A tyrosine on a loop, just beyond a helix rich in hydrophobic side chains, marks the binding site on this target, a DUF4911 domain-containing protein from Desulfobacterales. The binder is a nanobody. Nothing here is measured: all structures and all effects on binding are a model's predictions.

Target sequence: MNTVRQYYRVDRHRINMVRFIFEAYEGVAVVTTLDAARGSIVLAVAPGCTETARMVMNDLGRHFLIEPCSAPVKVESNSNEADND

Starting nanobody: QVQLVESGGALVQPGGSLRLSCAASGFTFHVLLERWYRQAPGKEREWVAGILVAVNLIKYEDSVKGRFTISRDDARNTVYLQMNSLKPEDTAVYYCAKAAIDGSPRDREYWGQGTQVTVSS

Folding the sequences together gives this model.
Amino acid sequence: MNTVRQYYRVDRHRINMVRFIFEAYEGVAVVTTLDAARGSIVLAVAPGCTETARMVMNDLGRHFLIEPCSAPVKVESNSNEADND
Amino acid sequence: QVQLVESGGALVQPGGSLRLSCAASGFTFHVLLERWYRQAPGKEREWVAGILVAVNLIKYEDSVKGRFTISRDDARNTVYLQMNSLKPEDTAVYYCAKAAIDGSPRDREYWGQGTQVTVSS
């Protein structure tokens, strides 16, 4: 089973609503909170459900902040800023 | 202030049919999820059926598939549960719940007070 990951930044006060929606409809996607304070989440979307998940998130996004975003980049082993040890 | 009102519960014989209704009183809000639950005496409340409104995705609990049908009347802002081939095991208080956006989303769902369905000879 190959899930597709879709990353979002959402209104941090609405994370529980997003989770509840997808938990209520098993088999579409599993929501994981990456950073609650920043509203960062990822949906692990089941094969064949990418359009369904997108439509749900688009509908929610008409009512509160939802931004699609890129997968987190690997950091820590080489900082993007100037050196510091 | 927002109240959901279920109606249509009754006493019916096995094999009979009932249609439950759930309407929101007084308010318009954006409904995301509409669900029916039931609770029989001495049992935990269980989910029965639901609609994910944005995509009209409908799911049923296994024991009611093929017998129950959930639907919406958009014009009346009402959700229905058509219950056919009723069995004594379907006896319960049936609750409607709606998850909605109303500007202050503290809670997950709004709930009604329930309607009694009794299936017995």
């Amino acid at each position: 089973m190959n899930t597709v990951r879709q990353y979002y930044r959402v209104d941090r006060h609405r994370i529980n609503m997003v989770r509840f929606i997808f938990e209520a409809y098993e088999g579409v996607a599993v929501v994981t909170t990456l950073d609650a304070a920043r509203g960062s989440i990822v949906l692990a979307v089941a094969p064949g459900c990418t359009e369904t998940a997108r439509m749900v998130m688009n509908d929610l996004g008409r009512h509160f902040l939802i931004e699609p975003c890129s997968a987190p980049v690997k950091v820590e082993s080489n900082s993007n800023e100037a050196d510091n040890d | 202030q927002v109240q959901l009102v279920e109606s249509g519960g009754a006493l019916v014989q096995p094999g009979g049919s009932l249609r439950l209704s759930c309407a929101a009183s007084g308010f318009t809000f954006h409904v995301l999820l509409e669900r029916w639950y039931r609770q029989a005496p001495g049992k935990e409340r269980e989910w029965v059926a639901g609609i994910l409104v944005a995509v009209n995705l409908i799911k049923y609990e296994d024991s009611v598939k093929g017998r129950f049908t959930i639907s919406r009347d958009d014009a009346r802002n009402t959700v229905y549960l058509q219950m056919n081939s009723l069995k004594p095991e379907d006896t319960a208080v049936y609750y409607c719940a709606k998850a909605a956006i109303d500007g202050s989303p503290r809670d997950r769902e709004y709930w009604g007070q329930g309607t009694q369905v009794t299936v017995s000879s």

Numbering runs sequentially along each chain, with no antibody scheme. Each trial modifies the current lead, the best design so far, which at first is the starting nanobody.

## Trial 1

What happens with H30N in CDR1 and I101M in CDR3?

The modelled interface deteriorates. In the current lead, H30 hydrogen-bonds to target D59 and H63, while I101 rests against target H63 and F64. The variant cannot be placed reliably, so its contacts are unknown and neither substitution can be singled out.

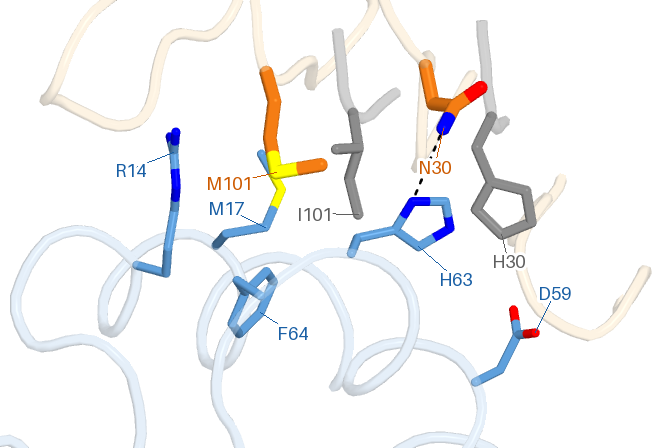
H30N and I101M near target D59, H63 and F64, with old side chains gray, new ones orange and target residues blue. Here and below, any dashes link polar atoms that lie close in one sampled model; some don't hold up in repeat predictions, and the text doesn't count them.

## Trial 2

How does H30R fare alongside V55I in CDR2?

The pair is expected to hurt. Arginine could in principle pair with target D59, but it is longer than the histidine bonded there, and isoleucine adds bulk where valine meets target M55 and V56. Without a dependable structure, crowding is only a guess.

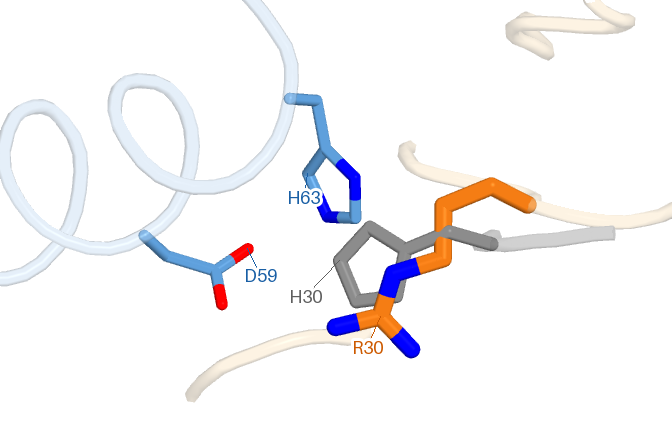
H30R beside target D59 and H63.

## Trial 3

What follows from L32N and L33V in CDR1, with K59V in CDR2?

Predicted binding worsens, and no clear binding mode emerges. Binder L32 normally lies against target M17, I21 and L60, an oily patch that probably suits asparagine poorly. The valines shorten the side chains reaching target F20 and Y25, and remove the amine that bonds to the backbone of target E26.

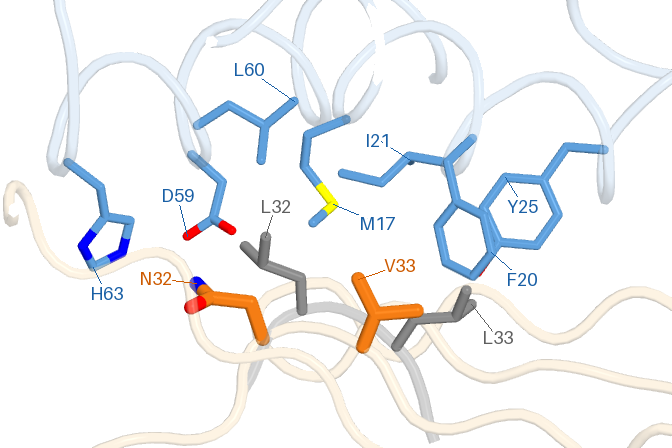
L32N and L33V among target M17, F20, I21, Y25 and L60.

## Trial 4

Do L32W and I101L help or hurt?

They are expected to hurt, although both positions stay hydrophobic. Tryptophan may be too large for the space by target I21 and L60, and leucine branches differently against target H63 and F64. The computed complex is too uncertain to confirm either idea.

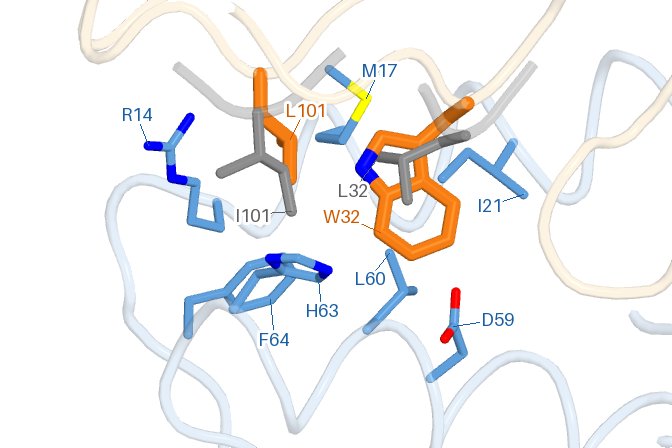
L32W and I101L with target M17, I21, L60, H63 and F64.

## Trial 5

Where do L32M, L33F and K59E leave the design?

Its modelled interface deteriorates, with no trustworthy placement. Methionine is more flexible than leucine, and phenylalanine needs more room among target F20, I21, A24 and Y25. Glutamate reverses the charge near target E26 and cannot donate lysine's hydrogen bond. Any of these could contribute.

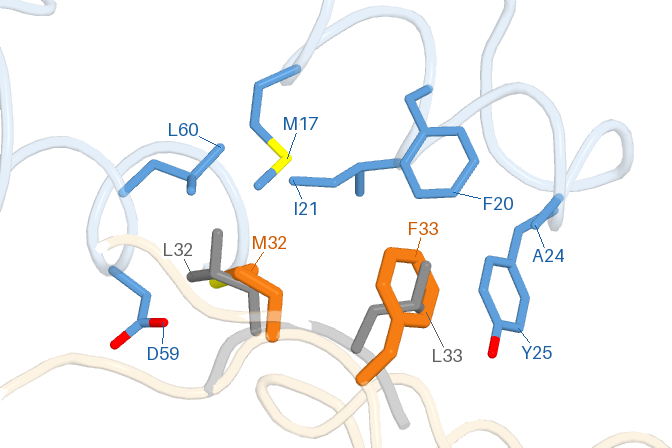
L32M and L33F near target F20, I21, A24, Y25 and L60.

## Trial 6

What is the effect of L33V with L57I in CDR2?

The combination is predicted to weaken binding. Both original leucines touch target Y25, and both replacements branch closer to the backbone, which may alter the fit around the ring. The model offers no reliable arrangement to check.

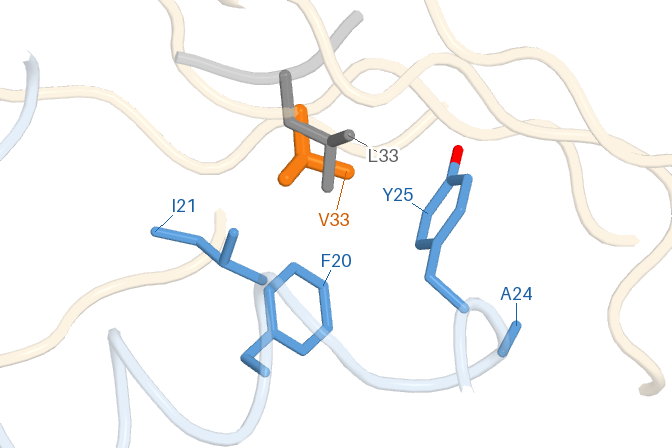
L33V beside target F20, I21, A24 and Y25.

## Trial 7

What does R108Y in CDR3 do on its own?

The modelled interface improves greatly, and this variant becomes the current lead. Arginine touches only target F20, whereas tyrosine covers both M17 and F20. Binder I101 also reaches target M17, although binder V55 leaves target V56. An aromatic ring probably suits this hydrophobic helix face better than a flexible, charged chain.

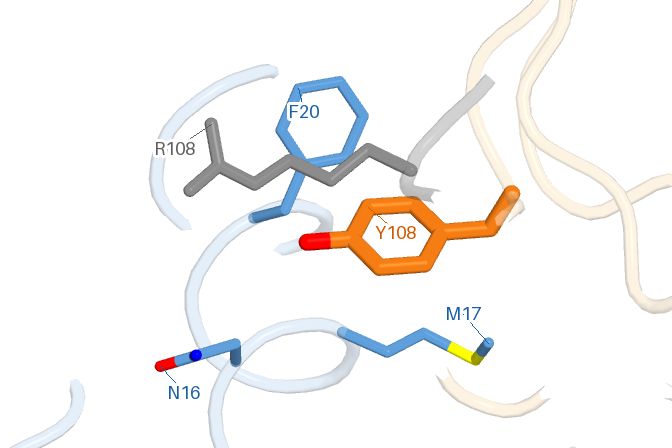
R108Y with target N16, M17 and F20.

## Trial 8

How does the design respond to K59L alone?

This substitution is expected to hurt badly. Leucine still lies against target Y25 but cannot keep the hydrogen bond to the E26 backbone. Binder L32 also loses target M17, and new contacts from binder R35 and W47 evidently do not compensate. Lysine's polar tip seems to matter here.

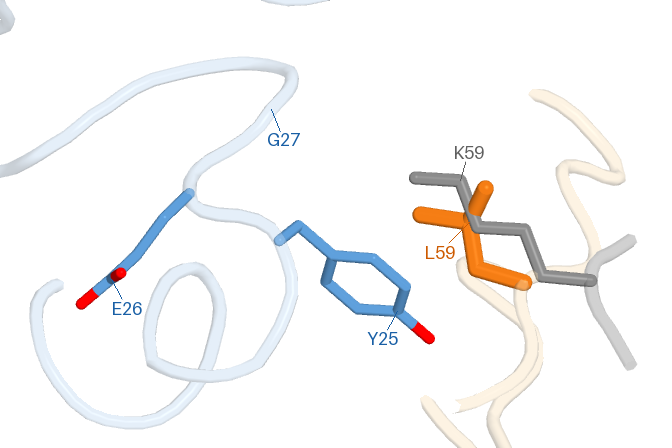
K59L beside target Y25, E26 and G27.

## Trial 9

What comes of L33I, A54V and P105G, one in each CDR?

The modelled interface deteriorates sharply. Binder positions 33 and 54 keep their partners, while glycine trades proline's packing against target H13 and R14 for a backbone hydrogen bond to R14. Binder L32, A99 and I101 lose target I21, F20 and M17 respectively, suggesting a looser fit along that helix.

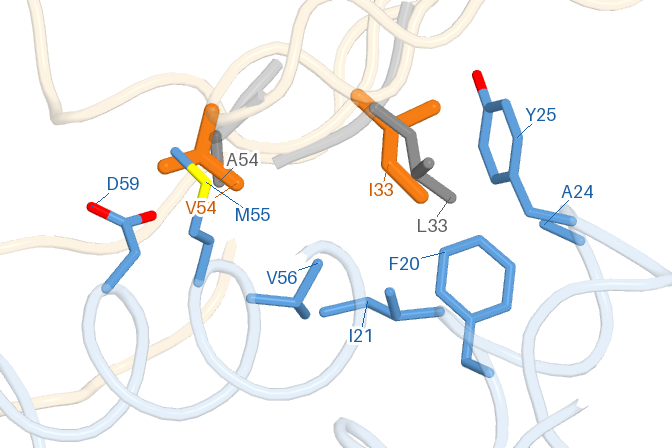
L33I and A54V with target F20, I21, Y25, V56 and D59.

## Trial 10

Is G50N in CDR2 a gain or a loss?

It is a predicted loss. Glycine only grazes target Y25, whereas asparagine packs against it and bonds to the A24 backbone. Binder D107 also gains a salt bridge to target R14. However, binder H30 loses its bond to target D59, and binder A54 and I101 lose some packing, which may outweigh those gains.

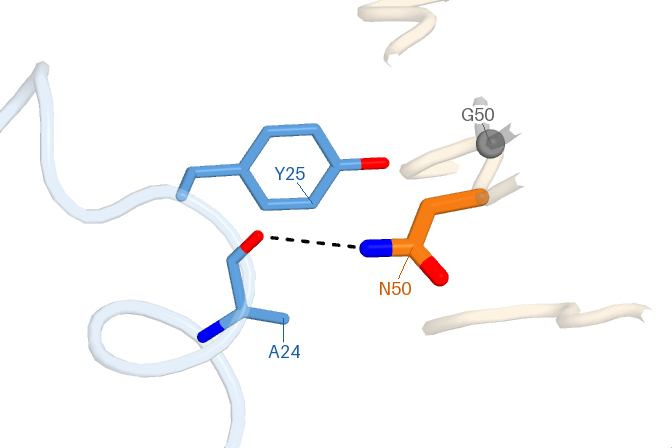
G50N next to target A24 and Y25.

## Trial 11

What happens when I58P in CDR2 accompanies P105G?

Predicted binding falls steeply. The backbone hydrogen bond from binder position 58 to target Y25 disappears, and G105 again bonds to target R14. Binder Y108 loses target M17 and F20, and binder E109 also leaves F20. That loss of CDR3 packing is a plausible cause.

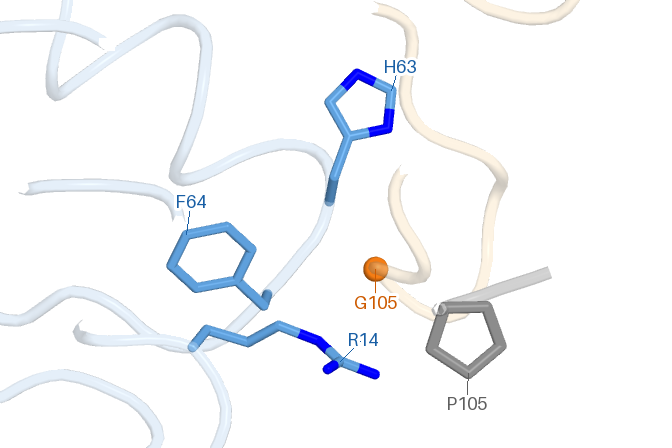
P105G near target R14, H63 and F64, with the old binder overlaid on the new pose.

## Trial 12

How do A54G and P105L compare with the current lead?

They are expected to hurt considerably. Without alanine's methyl group, binder position 54 loses target V56 and scarcely reaches D59. Leucine keeps target H13 but not R14. The hydrogen bonds from binder H30 to target D59 and binder K59 to target E26 also go, as does the contact of binder Y108 with target F20.

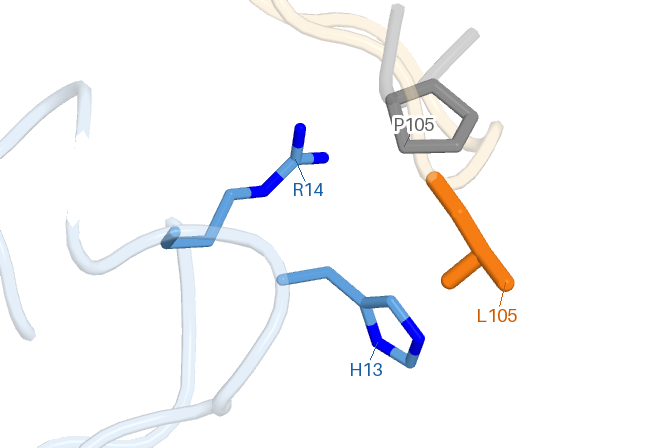
P105L by target H13 and R14, with the old binder superimposed on the new pose.

## Trial 13

What results from R35I in CDR1 together with K59F?

The modelled interface deteriorates severely, leaving no credible docking arrangement. In the current lead, R35 lies against target F20, while K59 touches target Y25 and bonds to the E26 backbone. The hydrophobic replacements lack the flexibility and polar ends of these residues, but their separate costs are unknown.

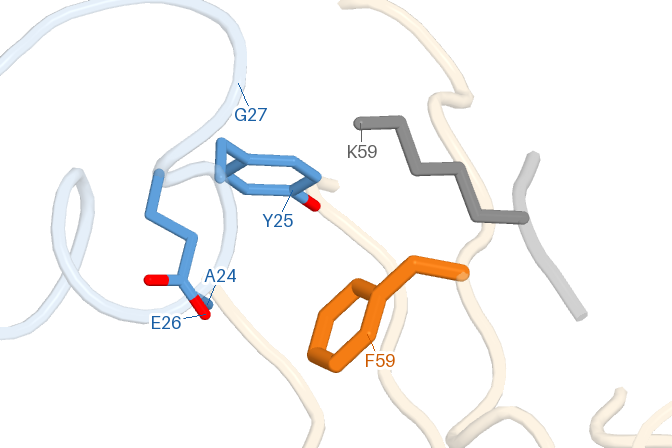
K59F with target A24, Y25, E26 and G27.

## Trial 14

What if A99L in CDR3 is combined with I58P and P105G?

The trio is expected to hurt. Leucine touches target F20 as alanine does, and the glycine backbone bonds to target R14 and H63. Against that, proline only brushes target Y25, binder K59 loses its backbone partner, and binder Y108 loses target M17. The added hydrogen bonds apparently fall short of repaying these losses.

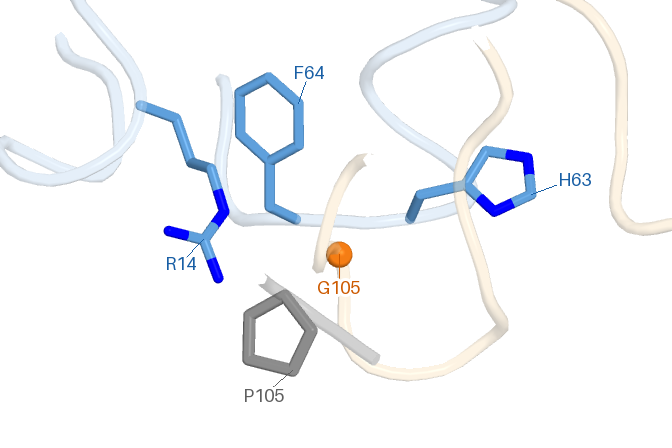
P105G with target R14, H63 and F64, the old binder being laid over the new pose.

## Trial 15

Which way do L32F, L33I and K59Y move the design?

The modelled interface deteriorates. Phenylalanine extends its reach to target D59, H63 and F64, tyrosine bonds to the backbone of target V28 instead of E26, and binder R35 gains a salt bridge to target E23. Yet binder positions 33 and 57 both lose target Y25, so uncovering that ring may cost more than the new contacts return.

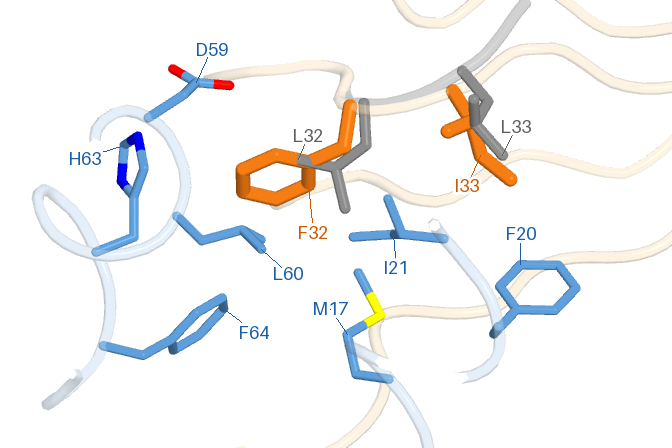
L32F and L33I among target M17, F20, I21, L60, H63 and F64.

## Trial 16

What do A54V and I58P do alongside D107G in CDR3?

Together they are expected to help, and all three enter the current lead. Valine offers more hydrophobic surface to the same target residues, V56 and D59. Proline gives up a backbone bond to target Y25, binder position 107 has no stable contact before or after, and binder P105 leaves target H13 and R14. These contacts do not explain the gain. Since A54V and I58P also appear in losing variants, context seems important.

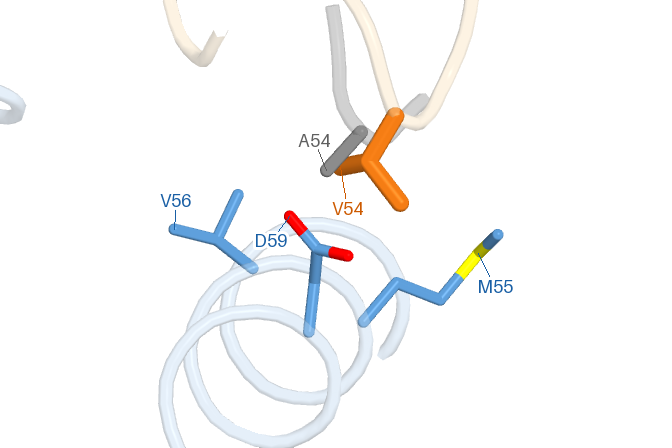
A54V beside target M55, V56 and D59.

## Trial 17

How do L32I and the CDR3 substitution E109D turn out?

The modelled interface improves, and both are carried forward. Isoleucine keeps target I21 and L60 but releases M17, the shorter aspartate still touches target F20, and binder V54 gains target M55. A subtly better fit is plausible, though neither substitution can claim it alone.

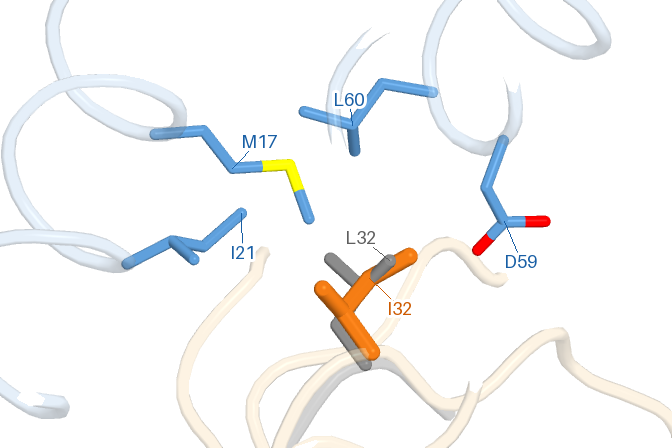
L32I with target M17, I21, D59 and L60.

## Trial 18

What is the outcome of L52K and V55Y, both in CDR2?

They are expected to hurt greatly, and the model cannot settle on a complex. In the current lead, L52 touches target Y25 and V56, and V55 meets target T52 and M55. Lysine probably brings a charge into hydrophobic surroundings, while tyrosine may crowd the helix.

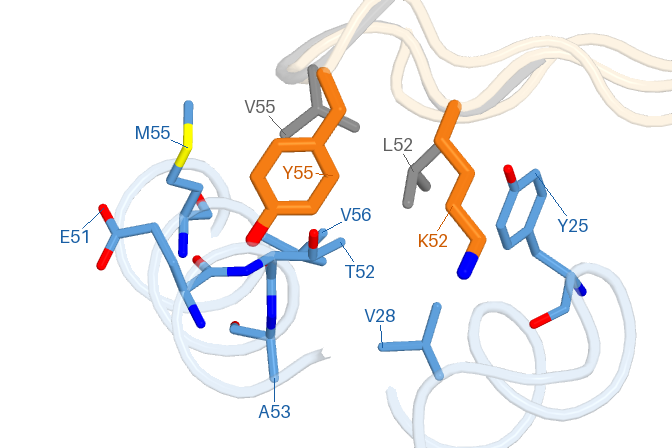
L52K and V55Y near target Y25, T52, M55 and V56, with the variant overlaid on the earlier design's pose.

## Trial 19

What happens when I32L and Y108R restore two starting residues?

The modelled interface deteriorates, so the current lead stands. Leucine regains target M17, but arginine makes no lasting contact where tyrosine covers target N16, M17 and F20. Given trial 7, losing the ring is the likelier cause.

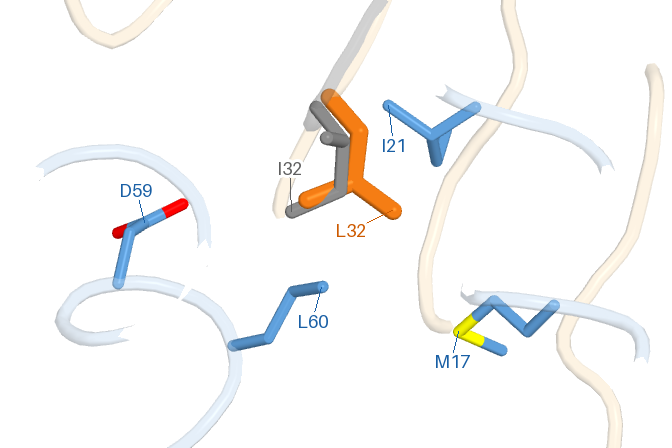
I32L beside target M17, I21, D59 and L60.

## What this target wants

The best design overall comes from trial 17. It carries L32I, A54V, I58P, D107G, R108Y and E109D, and its confidently modelled interface ranks far above that of the start.

Final nanobody: QVQLVESGGALVQPGGSLRLSCAASGFTFHVILERWYRQAPGKEREWVAGILVVVNLPKYEDSVKGRFTISRDDARNTVYLQMNSLKPEDTAVYYCAKAAIDGSPRGYDYWGQGTQVTVSS

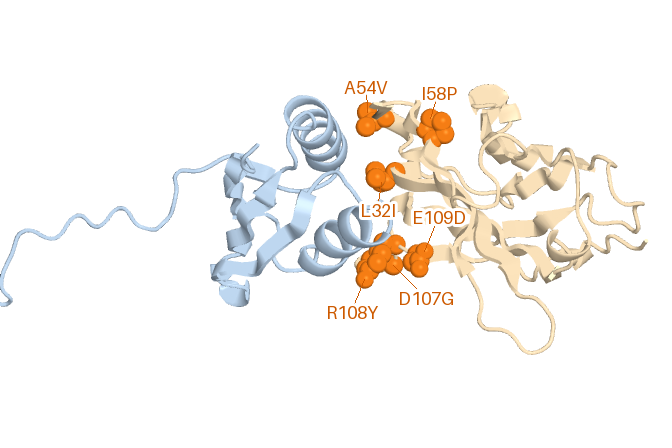
The whole final complex, with the target pale blue, the binder pale orange and side chains that differ from the start as orange spheres.

The predictions most clearly favor tyrosine over arginine at binder position 108, against target N16, M17 and F20, with binder R35, A99 and D109 also surrounding F20. They favor keeping target Y25 covered by binder L33, L52, L57 and K59. Every variant replacing that lysine fares worse, although its hydrogen bond to target E26 is absent from the final model.

Elsewhere, the preferred designs use moderately sized aliphatic side chains: binder I32 against target I21 and L60, binder V54 and V55 around target M55, and binder I101 against target M17, H63 and F64. Binder H30 adds a hydrogen bond to target D59.

The predictions disfavor asparagine at binder position 50. Less certainly, because the substitutions come in groups, they disfavor aromatic or polar residues at binder position 32, a charge at 52, and replacing L33 or P105. Added contacts tend not to help when they come at the expense of packing around target M17, F20 and Y25.